Scientist: What surface of the target does this nanobody cover?

Colleague: Mostly one exposed helix and the loop after it, with a second helix and another loop alongside. The patch mixes small nonpolar side chains with charged ones, chiefly acidic.

Scientist: The target is a thioredoxin domain-containing protein from the Closterium peracerosum-strigosum-littorale complex, possibly just one domain: MPGVTNVTSKEQWAEILAGANDDGRTVIVNFTTQRCGASKMISPTFEGFSNKYTDLVFLQVDVDTVENVAEECSISATPTFQVFQGGVKVAELVGARKENLEAFIKRNN

The starting nanobody, numbered sequentially rather than by an antibody scheme, is: DVQLQESGGGLVQAGGSLRLSCAASGSVSSFVIMGWWRQAPGKEREFVARINLDGNVKLADSVKGRFTISIDSAENTLALQMNRLKPEDTAVYYCFAVGLRIYWGQGTQVTVSS

Predicted complex (target, then binder):
Amino acid sequence: MPGVTNVTSKEQWAEILAGANDDGRTVIVNFTTQRCGASKMISPTFEGFSNKYTDLVFLQVDVDTVENVAEECSISATPTFQVFQGGVKVAELVGARKENLEAFIKRNN
Amino acid sequence: DVQLQESGGGLVQAGGSLRLSCAASGSVSSFVIMGWWRQAPGKEREFVARINLDGNVKLADSVKGRFTISIDSAENTLALQMNRLKPEDTAVYYCFAVGLRIYWGQGTQVTVSS
């Protein structure tokens, strides 16, 4: 099902990673925060891409509420987008420019 | 850091049984899922089975009814009971565990002869 899944716990994060790995699906994660204007501005665009690139699993992690996941992924700025394949981070994009985000998604699809 | 060590692999005749074990050490309290993948020569890795700490199990269709996965949380040991083995089950079997990231073991060879 297309759309962005809000990750609210380590347990949910682990289940999603395991499920995507079972199926060989690529995961893209938007590390975001309500405290960042750029993060808030890009979130609707990220959601739009989730409906366009339906073979990918789209996740959102609020770095203030799921701090343990954000720390494990070494997030130091928002928005940061990371791609996981086979449970391994394979790419990262820092920043909120729409053109950069779509190019990033396409080259990791 | 986390380390996973598989054991119990070996050579077995078709129709036979084998039990794999995976011992986890290090920061093991962070795991929520453990499981098995396998890779035959020249093929991509294939999901076999996983179990979460609540006991919920997922098995690949190719092994349903033949393989059973279990976990001994007191010993942090994952087991895969493999019954009615077939030559197509021949592969290196990898233990994996999932917490904040996925950890992989070194693999143990299972060979099923005719």
């Amino acid at each position: 099902m297309p759309g962005v899944t809000n990750v609210t716990s380590k347990e949910q994060w682990a289940e999603i990673l395991a499920g995507a790995n079972d199926d060989g699906r690529t995961v893209i994660v938007n590390f975001t925060t309500q405290r960042c204007g750029a993060s808030k501005m890009i979130s609707p665009t990220f959601e739009g891409f989730s409906n366009k690139y339906t073979d990918l699993v789209f996740l959102q992690v609020d770095v203030d509420t799921v701090e343990n996941v954000a720390e494990e992924c070494s997030i130091s700025a928002t928005p940061t987008f990371q791609v996981f394949q086979g449970g391994v981070k394979v790419a990262e994009l820092v920043g909120a420019r729409k053109e950069n985000l779509e190019a990033f998604i396409k080259r990791n699809n | 850091d986390v380390q996973l060590q598989e054991s119990g692999g070996g050579l077995v005749q078709a129709g036979g049984s084998l039990r794999l074990s995976c011992a986890a050490s290090g920061s093991v309290s962070s795991f929520v899922i453990m499981g098995w993948w396998r890779q035959a020569p020249g093929k991509e890795r294939e999901f076999v089975a996983r179990i979460n700490l609540d006991g919920n199990v997922k098995l690949a269709d190719s092994v349903k009814g033949r393989f059973t996965i279990s976990i001994d949380s007191a010993e942090n040991t994952l087991a895969l009971q493999m019954n009615r083995l077939k030559p197509e089950d021949t592969a290196v079997y990898y233990c994996f565990a999932v917490g904040l990231r996925i950890y992989w073991g070194q693999g143990t060879q299972v060979t099923v002869s005719s």

How do they meet?

Colleague: All structures and outcomes here come from computed predictions, not measurements. In the binder's CDR1, V32 and I33 rest around target A14. In CDR2, R50 forms salt bridges with target E15 and D22, N52 hydrogen-bonds to that E15, and K58 pairs with that D22. In CDR3, L100 lies between the helices and R101 pairs with target E72. Each candidate carries replacements in the binder and is compared with the parent, the best design so far.

Scientist: After I102→M, does the binder attach better than before?

Colleague: Yes, it is predicted to attach better. This CDR3 position lies against target N21 and G87 with either side chain. The partners are unchanged, so perhaps flexible, unbranched methionine simply settles against them more comfortably. This candidate becomes the parent.

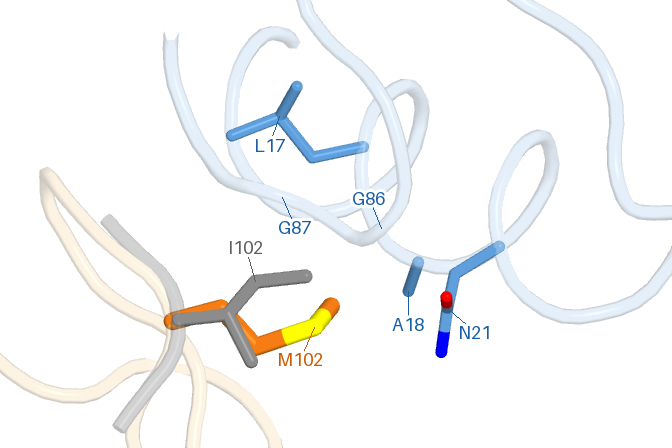
I102→M, with the old side chain gray, the new one orange, and target residues including N21 and G87 blue. In every panel, a dashed line is a polar contact in that particular model; the description keeps to bonds found in a majority of the models.

Scientist: Do I33→V, V57→T and M102→I together improve affinity?

Colleague: No, predicted affinity is steady. Valine at 33 touches target A18 in place of A14 and E15, position 57 in CDR2 has no lasting contact either way, and isoleucine at 102 keeps target N21 and G87. The other replacements may offset the loss of methionine, but their effects cannot be separated. The parent stays.

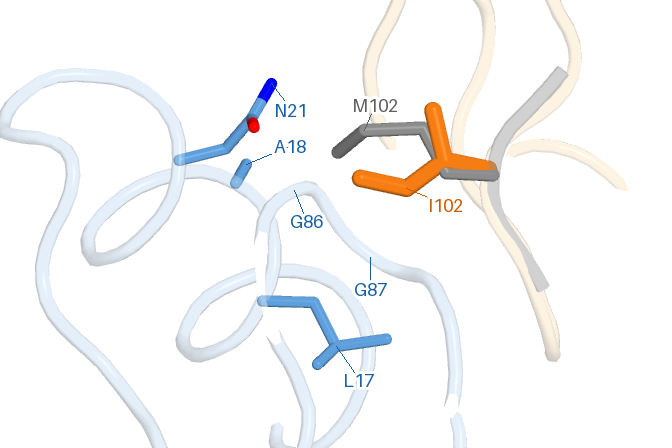
M102→I beside target L17, A18, N21 and G87.

Scientist: How does a candidate with I33→V, L100→F and R101→S fare?

Colleague: It fares worse in the prediction. Valine touches target E15 and A18, and phenylalanine keeps leucine's partners, target K10, W13, N68, V69 and E72. Serine gives up the salt bridge to target E72 and only grazes G87. That lost charge pair is a plausible cause, though it is not isolated.

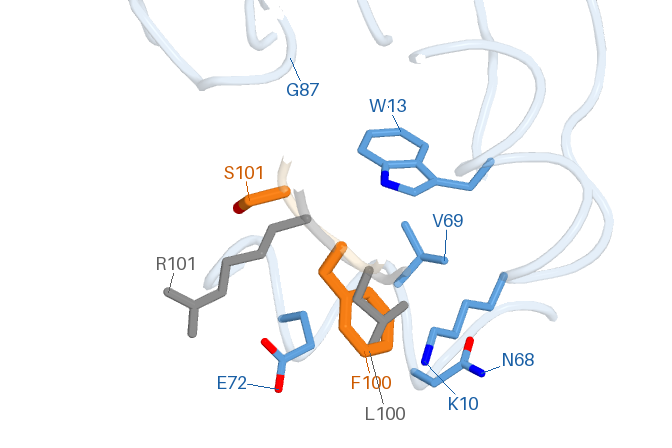
L100→F and R101→S with target K10, W13, N68, V69, E72 and G87.

Scientist: Is V32→R a help, a hindrance or neither?

Colleague: A large predicted hindrance. Valine sits against target E11 and A14, whereas the arginine candidate cannot be placed reliably. A nearby glutamate might seem inviting, but so long a side chain probably lacks room against the helix.

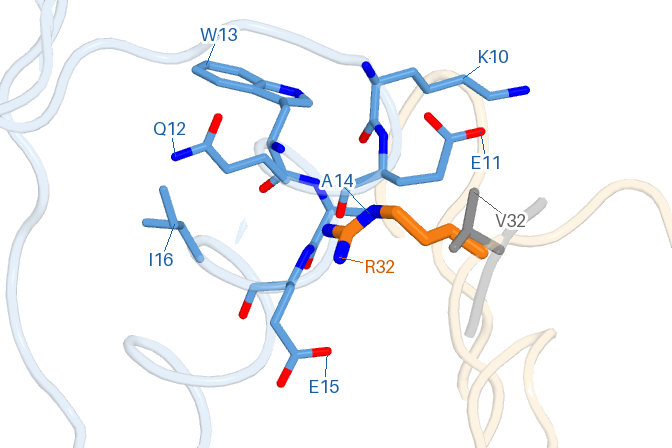
V32→R laid onto the parent's pose, beside target K10, E11, A14 and E15.

Scientist: Is R50→N with K58→R a gain in affinity?

Colleague: No, the pair reduces predicted affinity. Arginine at 58 preserves that position's salt bridge to target D22. Asparagine at 50, short and neutral, loses the bridges to target E15 and D22 and merely brushes the latter. Binder I33 also slips off target A14.

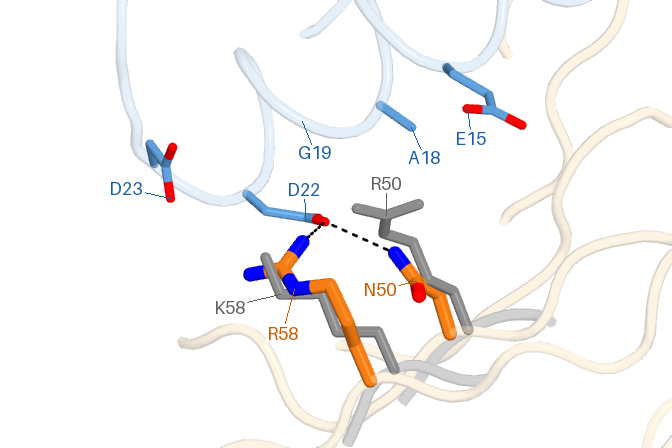
R50→N and K58→R near target E15, A18 and D22.

Scientist: True or false: with R50→Q alone, the binder holds less tightly than the parent.

Colleague: True, it is expected to hold far less tightly, and no dependable bound arrangement emerges. Glutamine can form hydrogen bonds but has no charge to pair with target E15 and D22, which seems to matter in this parent's setting.

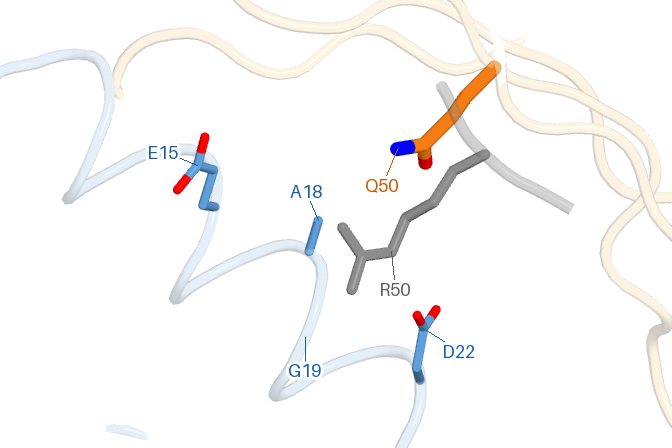
R50→Q near target E15, A18, G19 and D22.

Scientist: Does the binder attach better after I33→V and R101→Q?

Colleague: No, its modelled attachment is far poorer, and its position is uncertain. The parent has I33 on target A14 and E15, and R101 paired with target E72. Since valine appears in an earlier candidate that holds level, suspicion falls more on removing the positive charge.

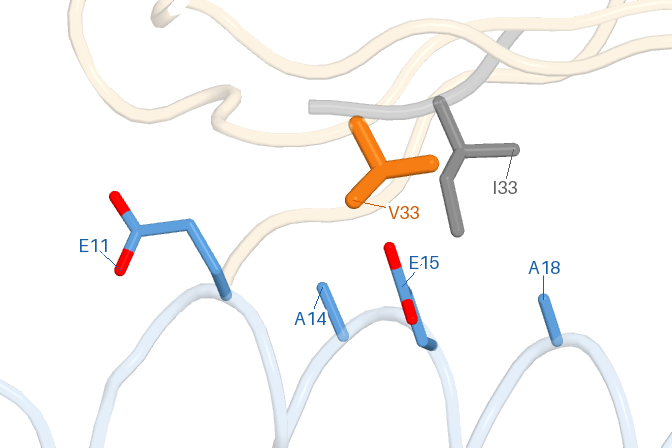
I33→V beside target E11, A14, E15 and A18.

Scientist: Does affinity improve with I33→H and L100→D?

Colleague: No, predicted affinity drops sharply, leaving no trustworthy contacts to inspect. Leucine nestles among target K10, N68, V69 and E72, where aspartate would offer less nonpolar surface and put a negative charge near a glutamate. Histidine might also crowd target A14 and E15. Either could contribute.

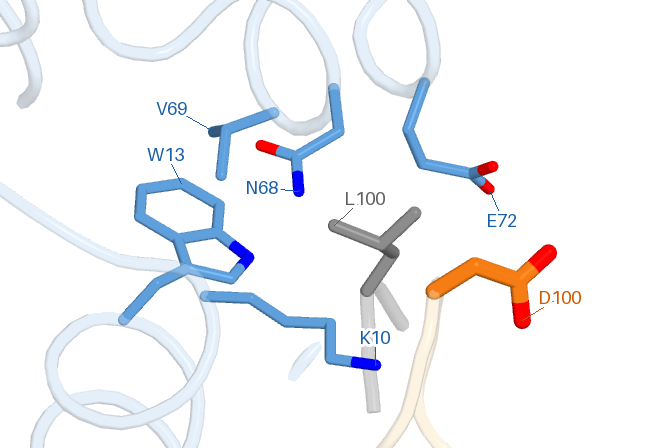
L100→D laid onto the parent's pose, among target K10, W13, N68, V69 and E72.

Scientist: How do S30→A, I33→T and G99→T fare together?

Colleague: Far worse, by prediction, with no settled placement. In the parent, S30 in CDR1 makes a backbone hydrogen bond to target K10, I33 covers target A14 and E15, and G99 in CDR3 skims target W13 and A14. Threonine makes 33 more polar and restricts the backbone at 99, but the blame cannot be assigned.

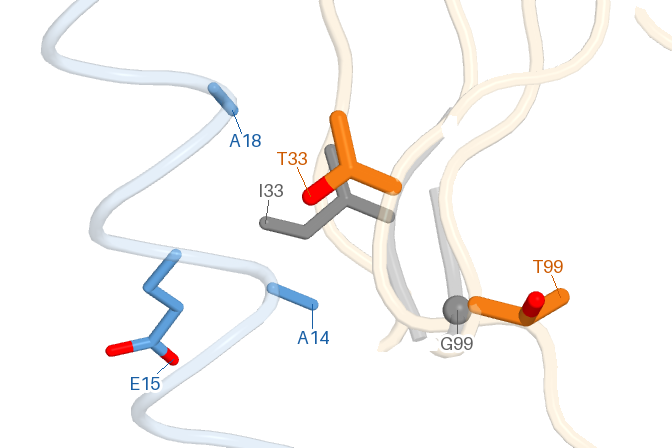
I33→T and G99→T near target A14, E15 and A18.

Scientist: What is the verdict on I33→T with R50→K: help, hindrance or neither?

Colleague: A severe hindrance to computed binding, and the complex is uncertain. Lysine keeps the charge but lacks arginine's broad, flat tip, which may help span target E15 and D22. Threonine also reduces the nonpolar surface facing target A14, so this is no clean test of lysine.

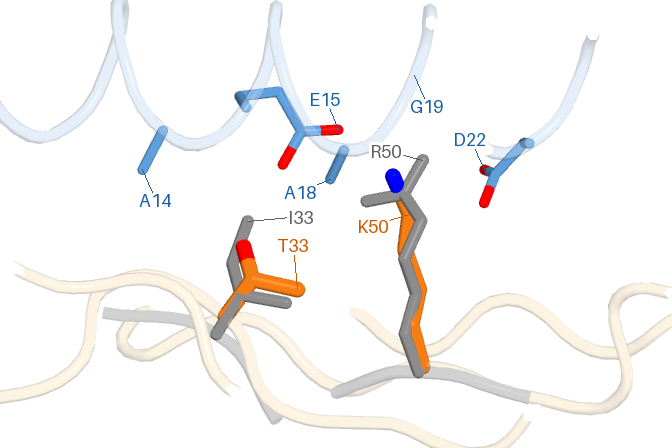
R50→K and I33→T laid onto the parent's pose, near target A14, E15, A18 and D22.

Scientist: Do I33→E and R101→S bring a gain in affinity?

Colleague: No, they greatly reduce predicted affinity, and the binder finds no convincing position. Glutamate would put an acid where isoleucine touches target E15, while serine removes the charge partner of target E72. Both plausibly suit this acidic surface poorly.

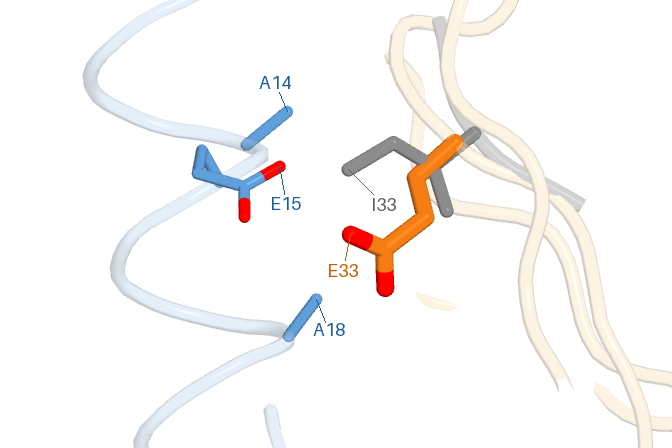
I33→E laid onto the parent's pose, beside target A14, E15 and A18.

Scientist: True or false: R50→N by itself loosens binding.

Colleague: True, predicted binding is looser. Arginine's bridges to target E15 and D22 disappear, and asparagine makes no lasting contact. Framework W37 picks up target D22, while binder I33 loses target A14. So this replacement is costly even without K58→R, and the parent still carries only I102→M.

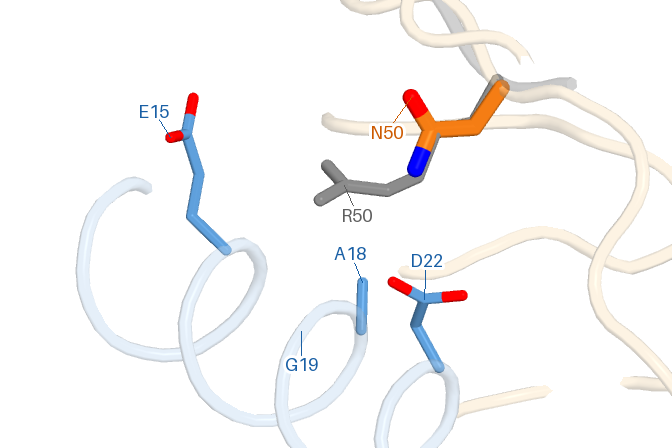
R50→N near target E15, A18, G19 and D22.

Scientist: After I33→V and G99→D, does the binder attach better?

Colleague: Yes, it attaches better in the prediction. Position 33 shifts from target A14 and E15 to E15 and A18. Aspartate, like glycine, skims target W13 and A14, and now brushes K10 too. Binder S30 loses its hydrogen bond to that lysine, and R50 leaves target A18. Attraction between aspartate and lysine might help, but no salt bridge appears and the contacts do not clearly explain the gain. Both replacements enter the parent.

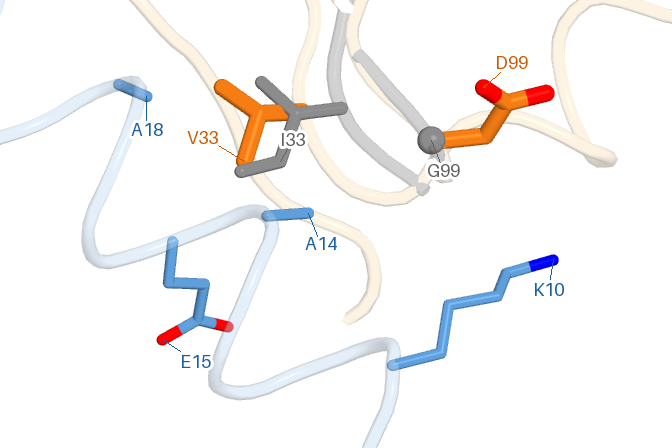
I33→V and G99→D with target K10, A14, E15 and A18.

Scientist: Does S30→N improve affinity?

Colleague: No, computed affinity is about level. Both small polar side chains only graze target K10, so there is probably little to gain or lose in the exchange. The parent keeps serine.

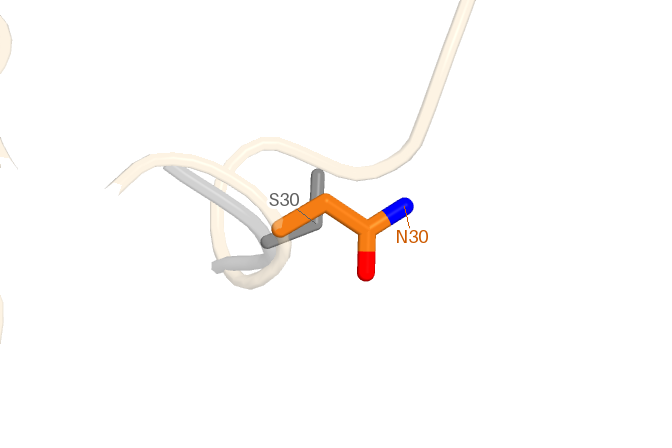
S30→N, with no target residue near enough to be drawn.

Scientist: How does D99→Y fare against the parent?

Colleague: It is predicted to fare worse. Tyrosine leans on target K10, which aspartate only brushes, but binder L100 loses its own contact with that lysine. The ring may be competing with a useful neighbour, so a firmer contact at one position need not improve the whole interface.

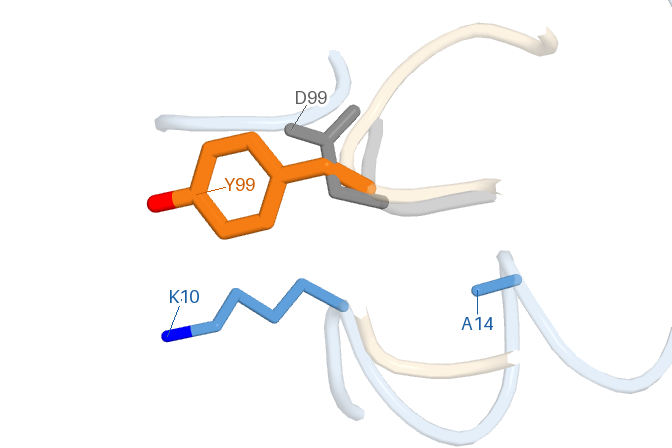
D99→Y beside target K10 and A14.

Scientist: Does L100→E help, hinder or do neither?

Colleague: It greatly hinders predicted binding, with no reliable complex. Leucine fits among target K10, N68, V69 and E72 and makes a backbone hydrogen bond to target W13. Glutamate would probably have to shed water and sit near another acid. This single replacement supports what the earlier aspartate only suggests: negative charge is unwelcome here.

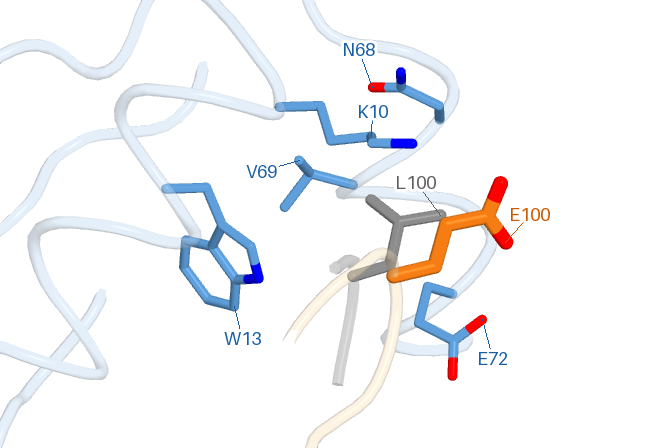
L100→E laid onto the parent's pose, among target K10, W13, N68, V69 and E72.

Scientist: Is there an affinity gain from R50→V, L100→G and R101→L?

Colleague: No, expected affinity falls steeply, and the binding position is unresolved. The replacements remove the charges paired with target D22 and E72, along with the side chain lodged between the helices. Any of these losses could matter.

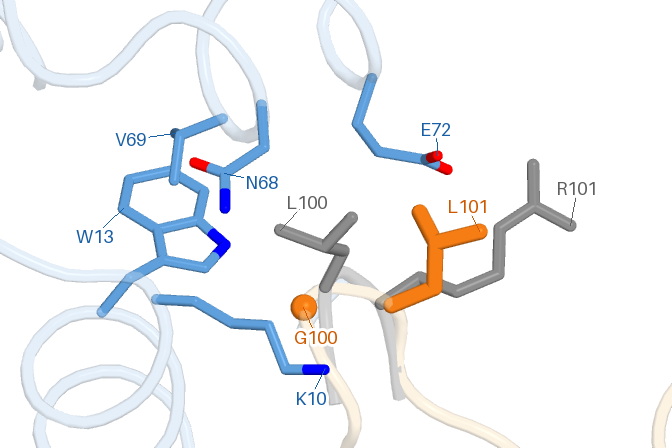
L100→G and R101→L laid onto the parent's pose, near target K10, N68, V69 and E72.

Scientist: True or false: the R50→L candidate binds less tightly than the parent.

Colleague: True, far less tightly as modelled. Leucine touches target A20 instead of pairing with D22, and binder F47 and K58 lose that aspartate too. Binder W37 trades target N21 for a hydrogen bond to the backbone of A18, while binder V33 gains target A14 and binder F96 gains target A18. The interface seems to shift without making up for its losses.

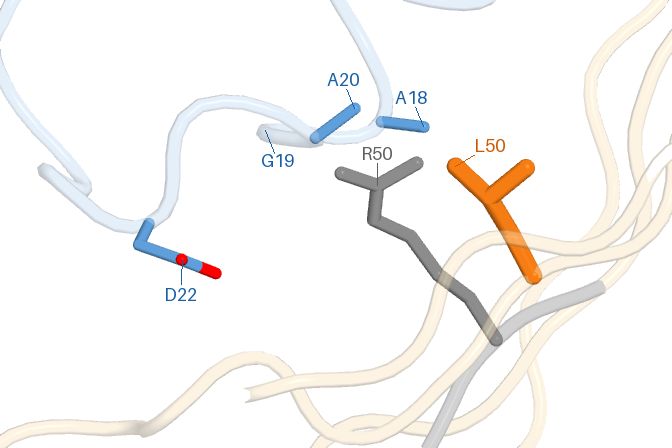
R50→L near target A18, G19, A20 and D22.

Scientist: With R50→Q, N52→H and L53→N, does the binder attach better?

Colleague: Yes, predicted attachment improves, and all three are carried forward. Glutamine exchanges the salt bridge to target D22 for a hydrogen bond to E15. Histidine keeps position 52's hydrogen bond to that glutamate, and position 53 has no lasting contact before or after. Binder V33 moves from target E15 and A18 to A14, and binder W37 leaves target N21 to bond with the backbone of A18.

The shift resembles the one with leucine at 50, but glutamine can donate a hydrogen bond. Since R50→Q alone does badly in an earlier parent, its value apparently depends on the surrounding replacements, and none earns the credit alone.

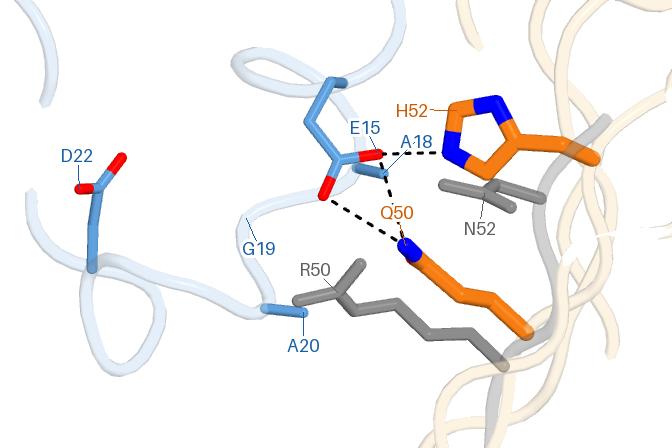
R50→Q and N52→H near target E15, A18, A20 and D22.

Scientist: Which design is best overall?

Colleague: That one, which combines I33→V, R50→Q, N52→H, L53→N, G99→D and I102→M. It is predicted to bind far better than the start, with a confidently modelled interface. Its sequence is: DVQLQESGGGLVQAGGSLRLSCAASGSVSSFVVMGWWRQAPGKEREFVAQIHNDGNVKLADSVKGRFTISIDSAENTLALQMNRLKPEDTAVYYCFAVDLRMYWGQGTQVTVSS

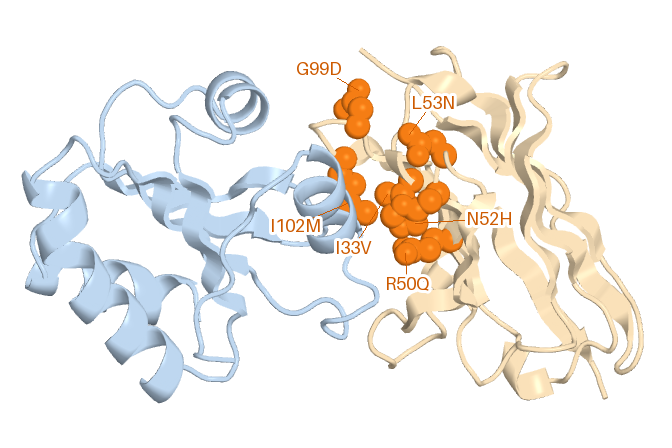
The whole final complex, with the target pale blue, the binder pale orange, and side chains that differ from the start as orange spheres.

Scientist: What does this target want from a binder?

Colleague: The predictions favor nonpolar cover over target A14, L17 and A18, supplied by binder V32, V33, F96, V98 and M102. They favor leucine at 100 between the helices, with a positive arginine at 101 facing target E72. In CDR2, they favor partners for the target's acids: either arginine at 50 reaching D22 or, in the final combination, glutamine at 50 and histidine at 52 both bonding to E15. Around the edge, framework W37 and W104 bond to the target backbone at A18 and G86, and binder K58 bonds to target N21.

They disfavor arginine at 32, tyrosine at 99, an acid at 100, and asparagine, glutamine or leucine as lone replacements at 50. Polar residues at 33 and uncharged ones at 101 also look risky, though they appear only alongside other replacements. Above all, they favor judging a side chain together with its neighbours, because a replacement that is harmful alone can belong to the best combination.